Substitutions in an antibody Fv directed at an aphid PRY1-like protein

The target is PRY1-like protein isoform X2 from aphids of the tribe Macrosiphini, possibly a single domain of it. The site consists mostly of loops, with contributions from neighbouring strands and helices.

Target sequence: MALNDLSQNWANELAKRDVASHRPNNAYGENIYTIKSTEQVTELGIKAVNSWYNEIKYFDFQGSNDDMAASTKAFHFTQVIWKDSSELGVGASKSSKSGKLYVVCNYDPHGNIRSQFKDQVLQPSAGVP

Starting Fv: VH: EVQLLESGGGLVQPGGSLRLSCAASGFDFSKWALSWVRQAPGKGLEWVSAIEHRRGKTYYADSVKGRFTISRDNSKNTLYLQMNSLRDEDTAVYYCAKIQFNWYSIVPGDWGQGTLVTVSS VL: DIQMTQSPSSLSASVGDRVTITCQASQDLSEGLNWYQQRPGKAPKLLIFEYDNLETGVPSRFSGSGSGTDFTFTISSLQPEDIATYYCQQGADYKWTFGQGTKLEIK

Predicted complex (target, then binder):
């Protein structure tokens, strides 16, 4: 199954259940974004990525691998920029019950592995987002 | 239904070699990382080795590094553990496990029933 | 390496008793502590993942609590089929560490 199809199927399930939860028994990394908005689905990708990336404020690039792994509040950000995660799937769906929008991204391979943060989460160059 | 079936265990003398196999079915083998976990008779669980699916990167416990080699053959849906220079302390039931990823942890979610390796003079 | 200290090493209790097992990690795991049941002669079975989430099909008498370095596993009313050894496990990396195990017996 293409990674986009996997992500879309989960987004549909979340919208149906109207609750944000991670796919159980997952082979991939997964970021989920929810918002209740009348905005078009096309703008959700930007909002999702911005929300996940803004967790950079919780991440200490000078820390040890153990320190970085303990900063779980930054895990959406670290997955977004995880060097070896080279494949991305994207899906989005809207709940007919609440109007909430769900964006699901899946990453292959999975990031956020404790011993690998220093090698995989590289500090951005100055002036590059 | 996920199924993992270990084989290749047996009696071997210290210094000997043995190759374990784990035949897998019920999931897309090529998409999942896999692991070996062992349990000495009457003792607790000890992680042995893991292999990633995409790049095939391997990981070993210090107690087996340099002596054991983990590998996989995706065309045969089979995980292997080549064990060389076996010692008495390698005596254990060896389990094959499918690795699943959660938000805070990596876990052996599905396990085989194990194969017994006995290292004895 | 992350050390996992599990207490007690063995426990004897009566049917219907509340049973509590603890696990202490040498490093902060946040919510990433898992619990396994191993019945005699069987492979381990995941019961609770990420400290308090019950795996599908696990009876509600099993529960978990804690965070960081200190975690607790509870059986609210012990049943005869709960005879097993219980293990905690950290999985922050592929190098898993298991607690020493708690052997649970029925009086």

Residues are numbered sequentially along each chain, not by an antibody convention. All structures and outcomes here are computed predictions, not laboratory measurements. Each mutant is made from, and compared with, the working design, meaning the best so far, initially the starting Fv.

The first mutant combines heavy-chain R54Y, Y59M and Y104R. Arg54 forms salt bridges with target Glu87 and Asp108, Tyr59 hydrogen-bonds to target Gln116, and Tyr104 rests on target Thr72. Modelled in complex, the mutant seems no different as a binder. Tyr54 packs on target Asp84 and Pro109, Met59 makes no stable contact, and Arg104 stays on Thr72. New packing, including light-chain Asp93 against target Arg114, may offset the lost polar bonds.

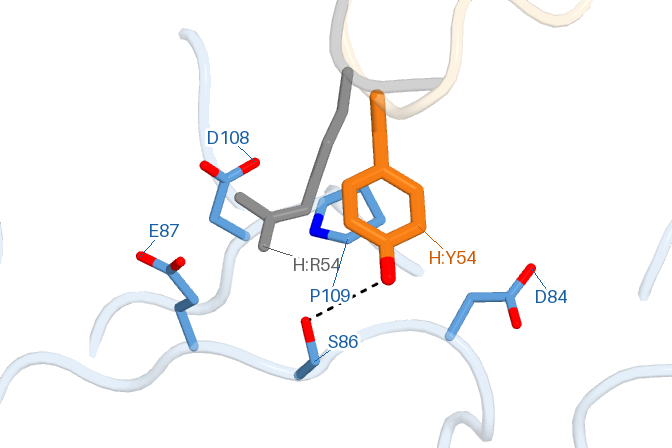
Heavy-chain R54Y near target Asp84, Glu87, Asp108 and Pro109, with the old side chain gray, the new one orange and target residues blue. Throughout, dashed lines are the polar contacts of just the one model drawn; the discussion ignores those that don't recur across predictions.

Light-chain Y94R replaces a CDR-L3 tyrosine that packs on target Ile113. This mutant is predicted to bind far less tightly than the working design. No reliable pose emerges, so the cause is uncertain, but a charged side chain is plausibly a poor partner for the hydrophobic isoleucine.

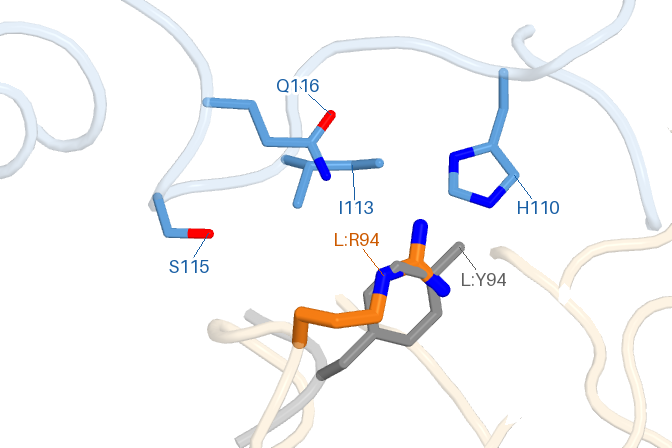
Light-chain Y94R with target His110, Ile113, Ser115 and Gln116.

Heavy-chain W32F alters a CDR-H1 tryptophan lying across target Asn25, Asn26 and Ala27. The prediction is a poorer binder. Phe32 reaches only Ala27, although heavy-chain Ile106 gains packing on target His110. The smaller ring probably cannot cover the loop as the indole does.

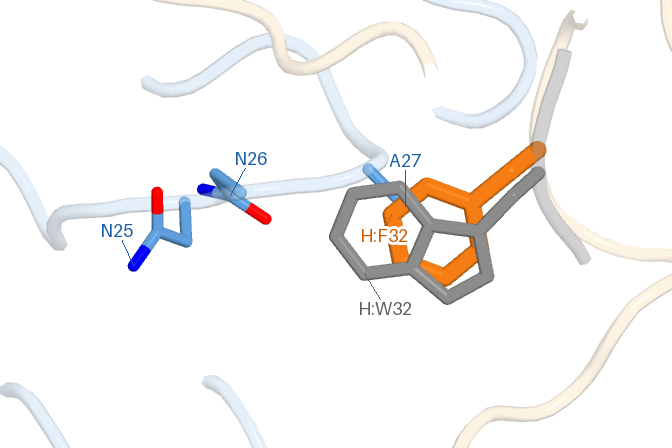
Heavy-chain W32F with target Asn25, Asn26 and Ala27.

Heavy-chain F101N changes a CDR-H3 residue that packs on target Ala27 and His110 and pairs its backbone with target Asn26. The modelled complex is likely looser. Asn101 keeps the backbone bond, packs on His110, and hydrogen-bonds to both His110 and the target Tyr28 backbone. However, the Ala27 contact goes, as does the bond from heavy-chain Lys98 to target Asn25. The new bonds may not repay the cost of shedding water from an amide.

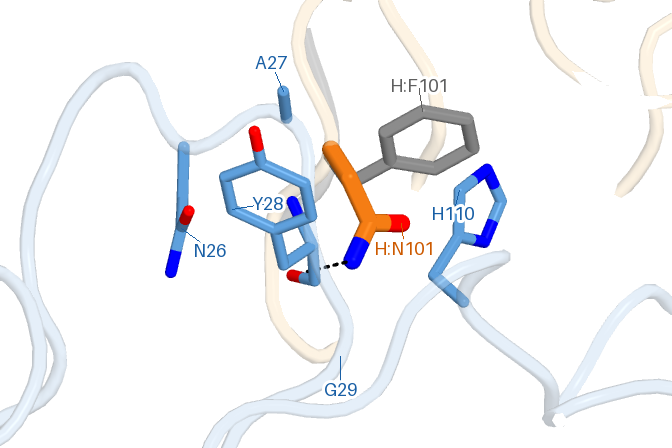
Heavy-chain F101N with target Asn26, Ala27, Tyr28 and His110.

Heavy-chain R55K exchanges a CDR-H2 arginine that forms a salt bridge with target Asp84. With this substitution, the predicted interaction is preserved. Lys55 only grazes Asp84, suggesting that the bridge adds little or that a nearby positive charge suffices.

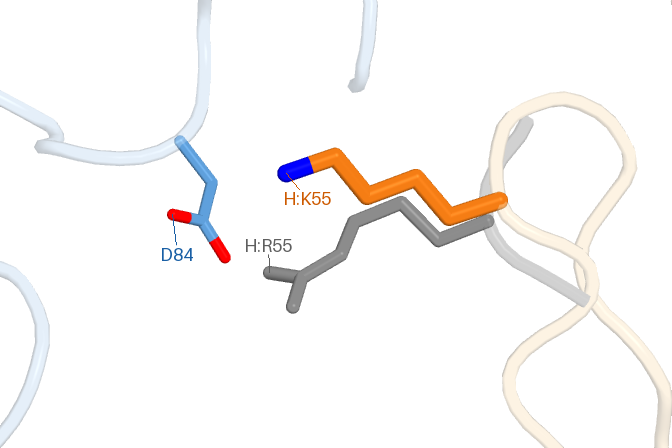
Heavy-chain R55K with target Asp84.

The next mutant joins heavy-chain R54S and W103Y with light-chain Y94Q. Arg54 pairs with target Glu87 and Asp108, Trp103 packs on target His22, Phe75 and His76, and Tyr94 meets target Ile113. The mutant is predicted to engage the target far less strongly, and it adopts no dependable pose. Losing Tyr94 would fit the Y94R result, but the individual effects cannot be separated.

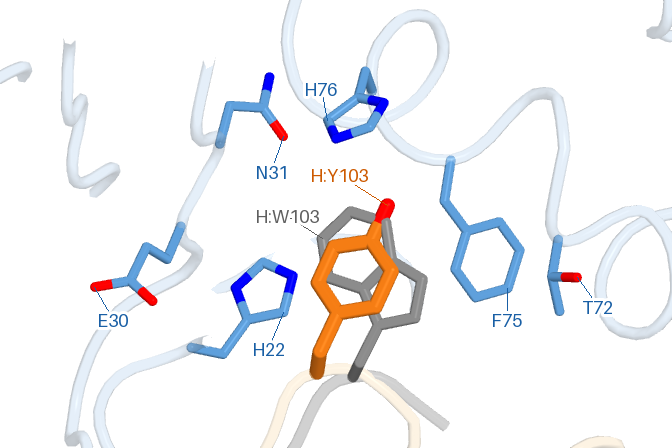
Heavy-chain W103Y with target His22, Thr72, Phe75 and His76.

Heavy-chain Y104H is combined with light-chain L29V and S30D. Tyr104 packs on target Thr72, while in CDR-L1 Leu29 brushes target Arg114 and Ser30 brushes Thr72. In the model, this is seemingly a weaker binder. His104 retains Thr72, Val29 has no lasting contact, and Asp30 packs on and hydrogen-bonds to Thr72. These contacts do not explain the decline.

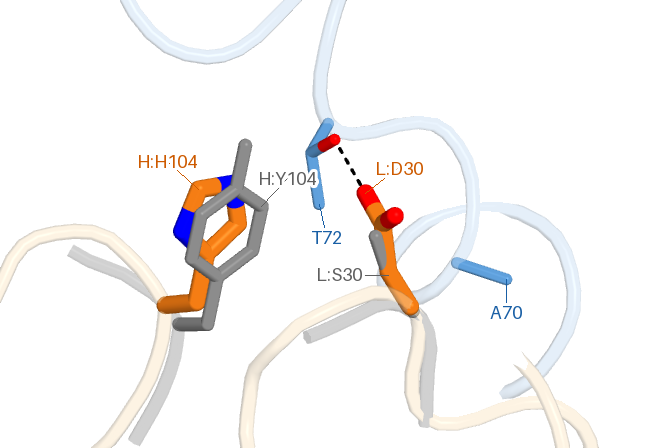
Light-chain S30D and heavy-chain Y104H with target Ala70 and Thr72.

Light-chain Q27L replaces a CDR-L1 glutamine hydrogen-bonded to target Arg114. Judging by the prediction, the mutant may well bind as tightly as the working design. Leu27 only skims target Asp66 and Arg114, and heavy-chain Ile106 picks up target His110. The original hydrogen bond appears dispensable.

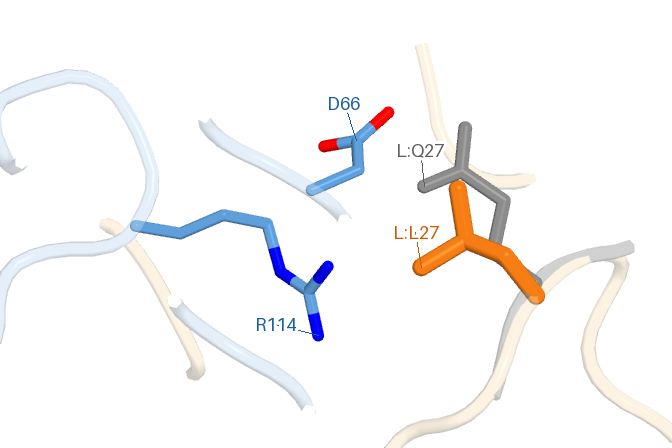
Light-chain Q27L with target Asp66 and Arg114.

Heavy-chain K31I changes a CDR-H1 lysine in marginal contact with target Ala27 and Tyr28. The mutant is predicted to be a better binder and becomes the working design. Ile31 packs on both residues. A branched hydrocarbon probably suits the alanine methyl and tyrosine ring better than a flexible, charged chain does.

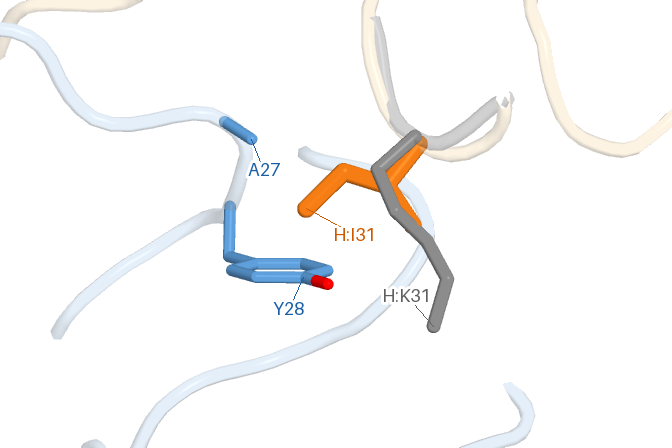
Heavy-chain K31I with target Ala27 and Tyr28.

Heavy-chain F101L revisits the phenylalanine, which now packs on target Asn26, Ala27 and His110 and keeps its backbone bond to Asn26. The computed complex is likely tighter, and the substitution is carried forward. Leu101 gives up Ala27 but extends the backbone pairing to target Asn25, whose backbone also bonds to heavy-chain Asn102. Elsewhere in CDR-H3, Ile106 gains His110, Trp103 leaves target Phe75 and His76, and Tyr104 moves from target Thr72 to Phe75. Leucine may let the loop settle closer while supplying the nonpolar surface that asparagine lacks.

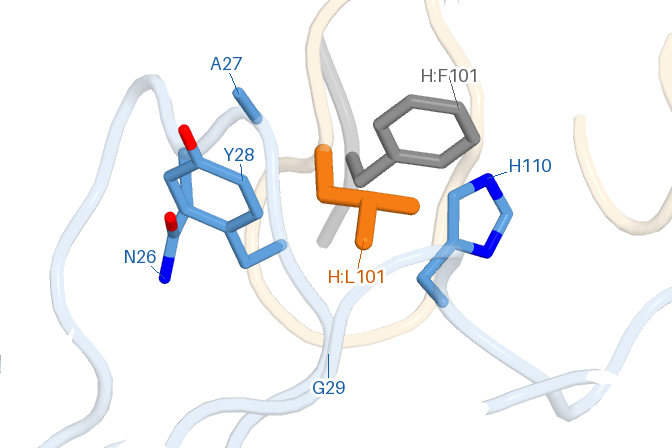
Heavy-chain F101L with target Asn26, Ala27, Tyr28 and His110.

Heavy-chain Q100K alters a CDR-H3 glutamine that packs on target Asn25. Once it is made, the predicted interaction is undermined. Lys100 keeps the packing and adds a hydrogen bond to Asn25, while heavy-chain Arg54 loses one to target Ser86. The contacts give no clear cause, though a positive charge may be costly beside this neutral residue.

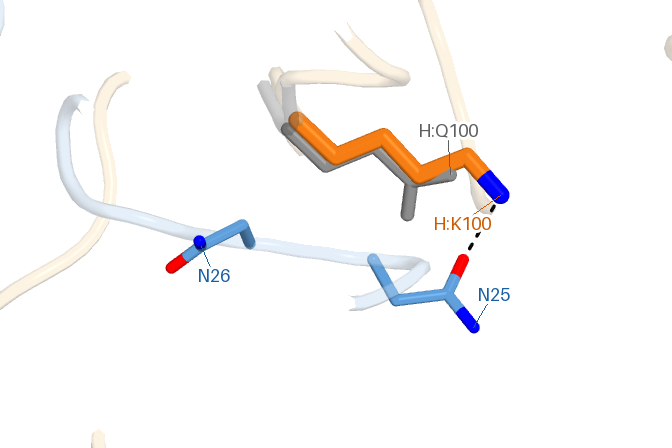
Heavy-chain Q100K with target Asn25 and Asn26.

Heavy-chain W103G removes a side chain that at this stage packs only on target His22. The modelled mutant engages the target about as strongly as the working design, which keeps Trp103. Gly103 hardly reaches His22, but heavy-chain Tyr104 now packs there and may compensate.

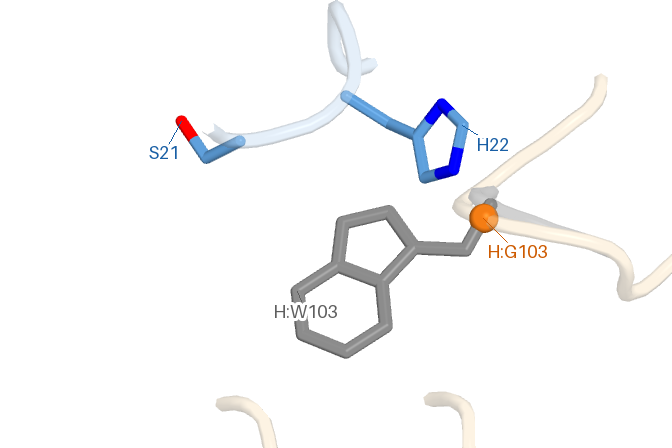
Heavy-chain W103G with target Ser21 and His22.

Light-chain S30Y enlarges a residue in slight contact with target Ala70 and Thr72. Modelled with the target, the mutant appears to be a much weaker binder. Tyr30 packs on both and hydrogen-bonds to the Ala70 backbone. Heavy-chain Leu101 gains target Ala27 and Tyr28, and heavy-chain Lys57 bonds to target Gln116, but Leu101 and Asn102 lose their bonds to the target Asn25 backbone. The bulky ring may shift the Fv and disturb that pairing.

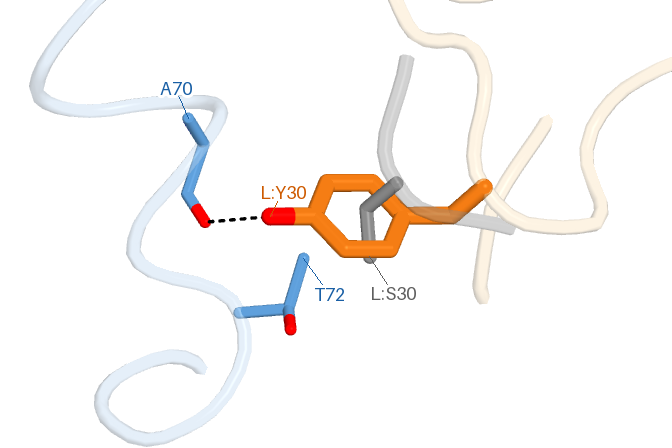
Light-chain S30Y with target Ala70 and Thr72.

Heavy-chain Q100N, N102Y and S105V are made together in CDR-H3. Gln100 packs on target Asn25, Asn102 bonds to the Asn25 backbone, and Ser105 has no persistent contact. The mutant is expected to bind more tightly and becomes the working design. Asn100 packs on and hydrogen-bonds to Asn25, Tyr102 lies against target His22 and Pro24, and Val105 stays off the target. Heavy-chain Ile31, Leu101 and Trp103 gain packing, while light-chain Gln27 loses its bonds to target Asp66 and Arg114. An aromatic ring against histidine and proline is a plausible benefit, but no single substitution can be credited.

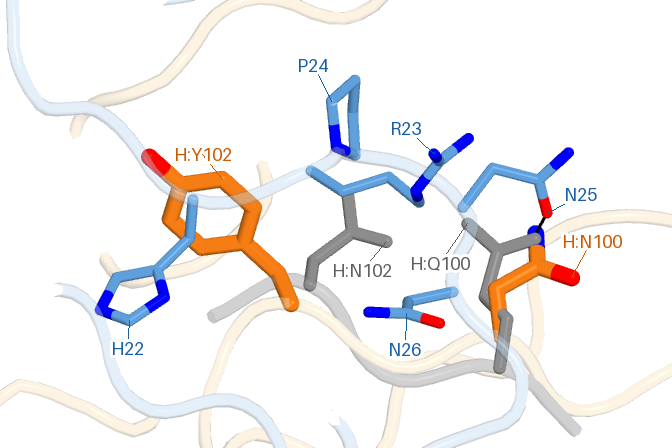
Heavy-chain N102Y and Q100N with target His22, Pro24, Asn25 and Asn26.

Heavy-chain H53R replaces a CDR-H2 histidine hydrogen-bonded to target Asp108. The predicted binding is on par with the working design. Arg53 forms a salt bridge with Asp108, which may add little because heavy-chain Arg54 already pairs with that carboxylate.

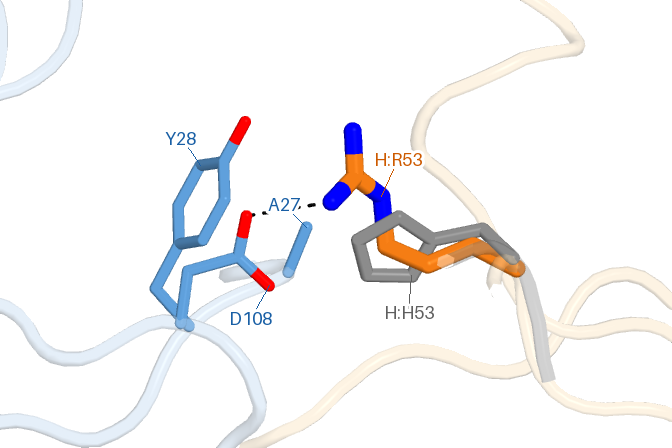
Heavy-chain H53R with target Ala27, Tyr28 and Asp108.

Another mutant combines heavy-chain R54H, N100A and Y102D. Arg54 bridges target Glu87 and Asp108, Asn100 bonds to target Asn25, and Tyr102 covers target His22 and Pro24. The modelled complex is likely far looser. His54 packs on target Pro109 without salt bridges, Ala100 merely packs on Asn25, and Asp102 has no stable partner. Since the mutant containing R54Y tolerates losing those bridges, the CDR-H3 losses may matter more, although none is isolated.

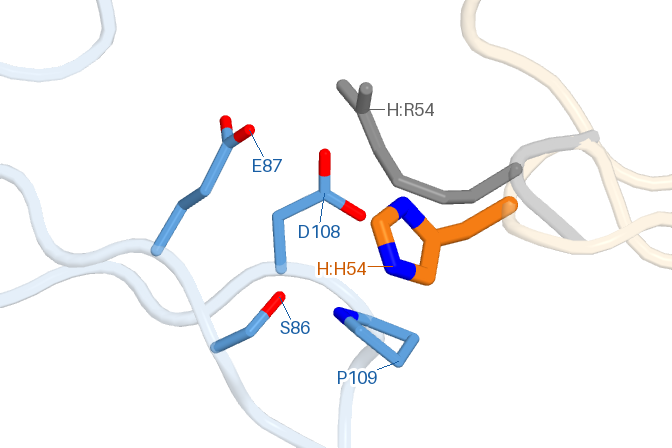
Heavy-chain R54H with target Ser86, Glu87, Asp108 and Pro109.

Heavy-chain E52D shortens a CDR-H2 glutamate that lightly touches target Pro109, Ile113 and Gln116. After this substitution, the computed interaction is essentially unchanged. Asp52 makes no consistent contact, suggesting that the glutamate contributes little directly.

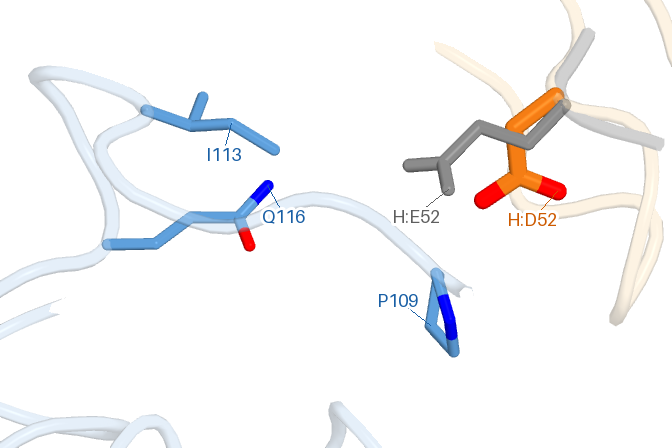
Heavy-chain E52D with target Pro109, Ile113 and Gln116.

The best design overall carries heavy-chain K31I, Q100N, F101L, N102Y and S105V, with the light chain unchanged. It is predicted to bind far better than the starting Fv, and its interface is modelled with confidence.

Final Fv: VH: EVQLLESGGGLVQPGGSLRLSCAASGFDFSIWALSWVRQAPGKGLEWVSAIEHRRGKTYYADSVKGRFTISRDNSKNTLYLQMNSLRDEDTAVYYCAKINLYWYVIVPGDWGQGTLVTVSS VL: DIQMTQSPSSLSASVGDRVTITCQASQDLSEGLNWYQQRPGKAPKLLIFEYDNLETGVPSRFSGSGSGTDFTFTISSLQPEDIATYYCQQGADYKWTFGQGTKLEIK

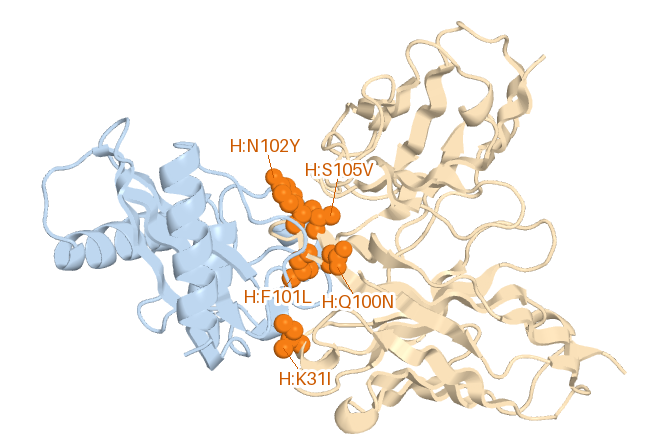
The final complex, with the target pale blue, the binder pale orange and side chains that differ from the start as orange spheres.

The predictions favor a binder that closely covers the target loop from His22 to Tyr28. On the heavy chain, this means a branched hydrophobic residue at 31, tryptophan at 32, and leucine rather than phenylalanine or asparagine at 101, with its backbone paired to target Asn26. A neutral amide at 100 and an aromatic ring at 102 also appear suitable, although Asn100 and Tyr102 are supported only as a group with Val105.

On the light chain, the predictions favor tyrosine at 94 against target His110 and Ile113, and the small serine at 30. Backbone bonds from light-chain Asp28 and Ala92 to target Arg114 appear in both the starting and final models but are untested. Heavy-chain positions 52, 53, 55 and 103 and light-chain position 27 each tolerate a substitution without predicted gain. The changes to avoid are arginine at light-chain 94, bulk at light-chain 30, a smaller ring at heavy-chain 32, lysine at heavy-chain 100 and a polar side chain at heavy-chain 101, even where they add a hydrogen bond.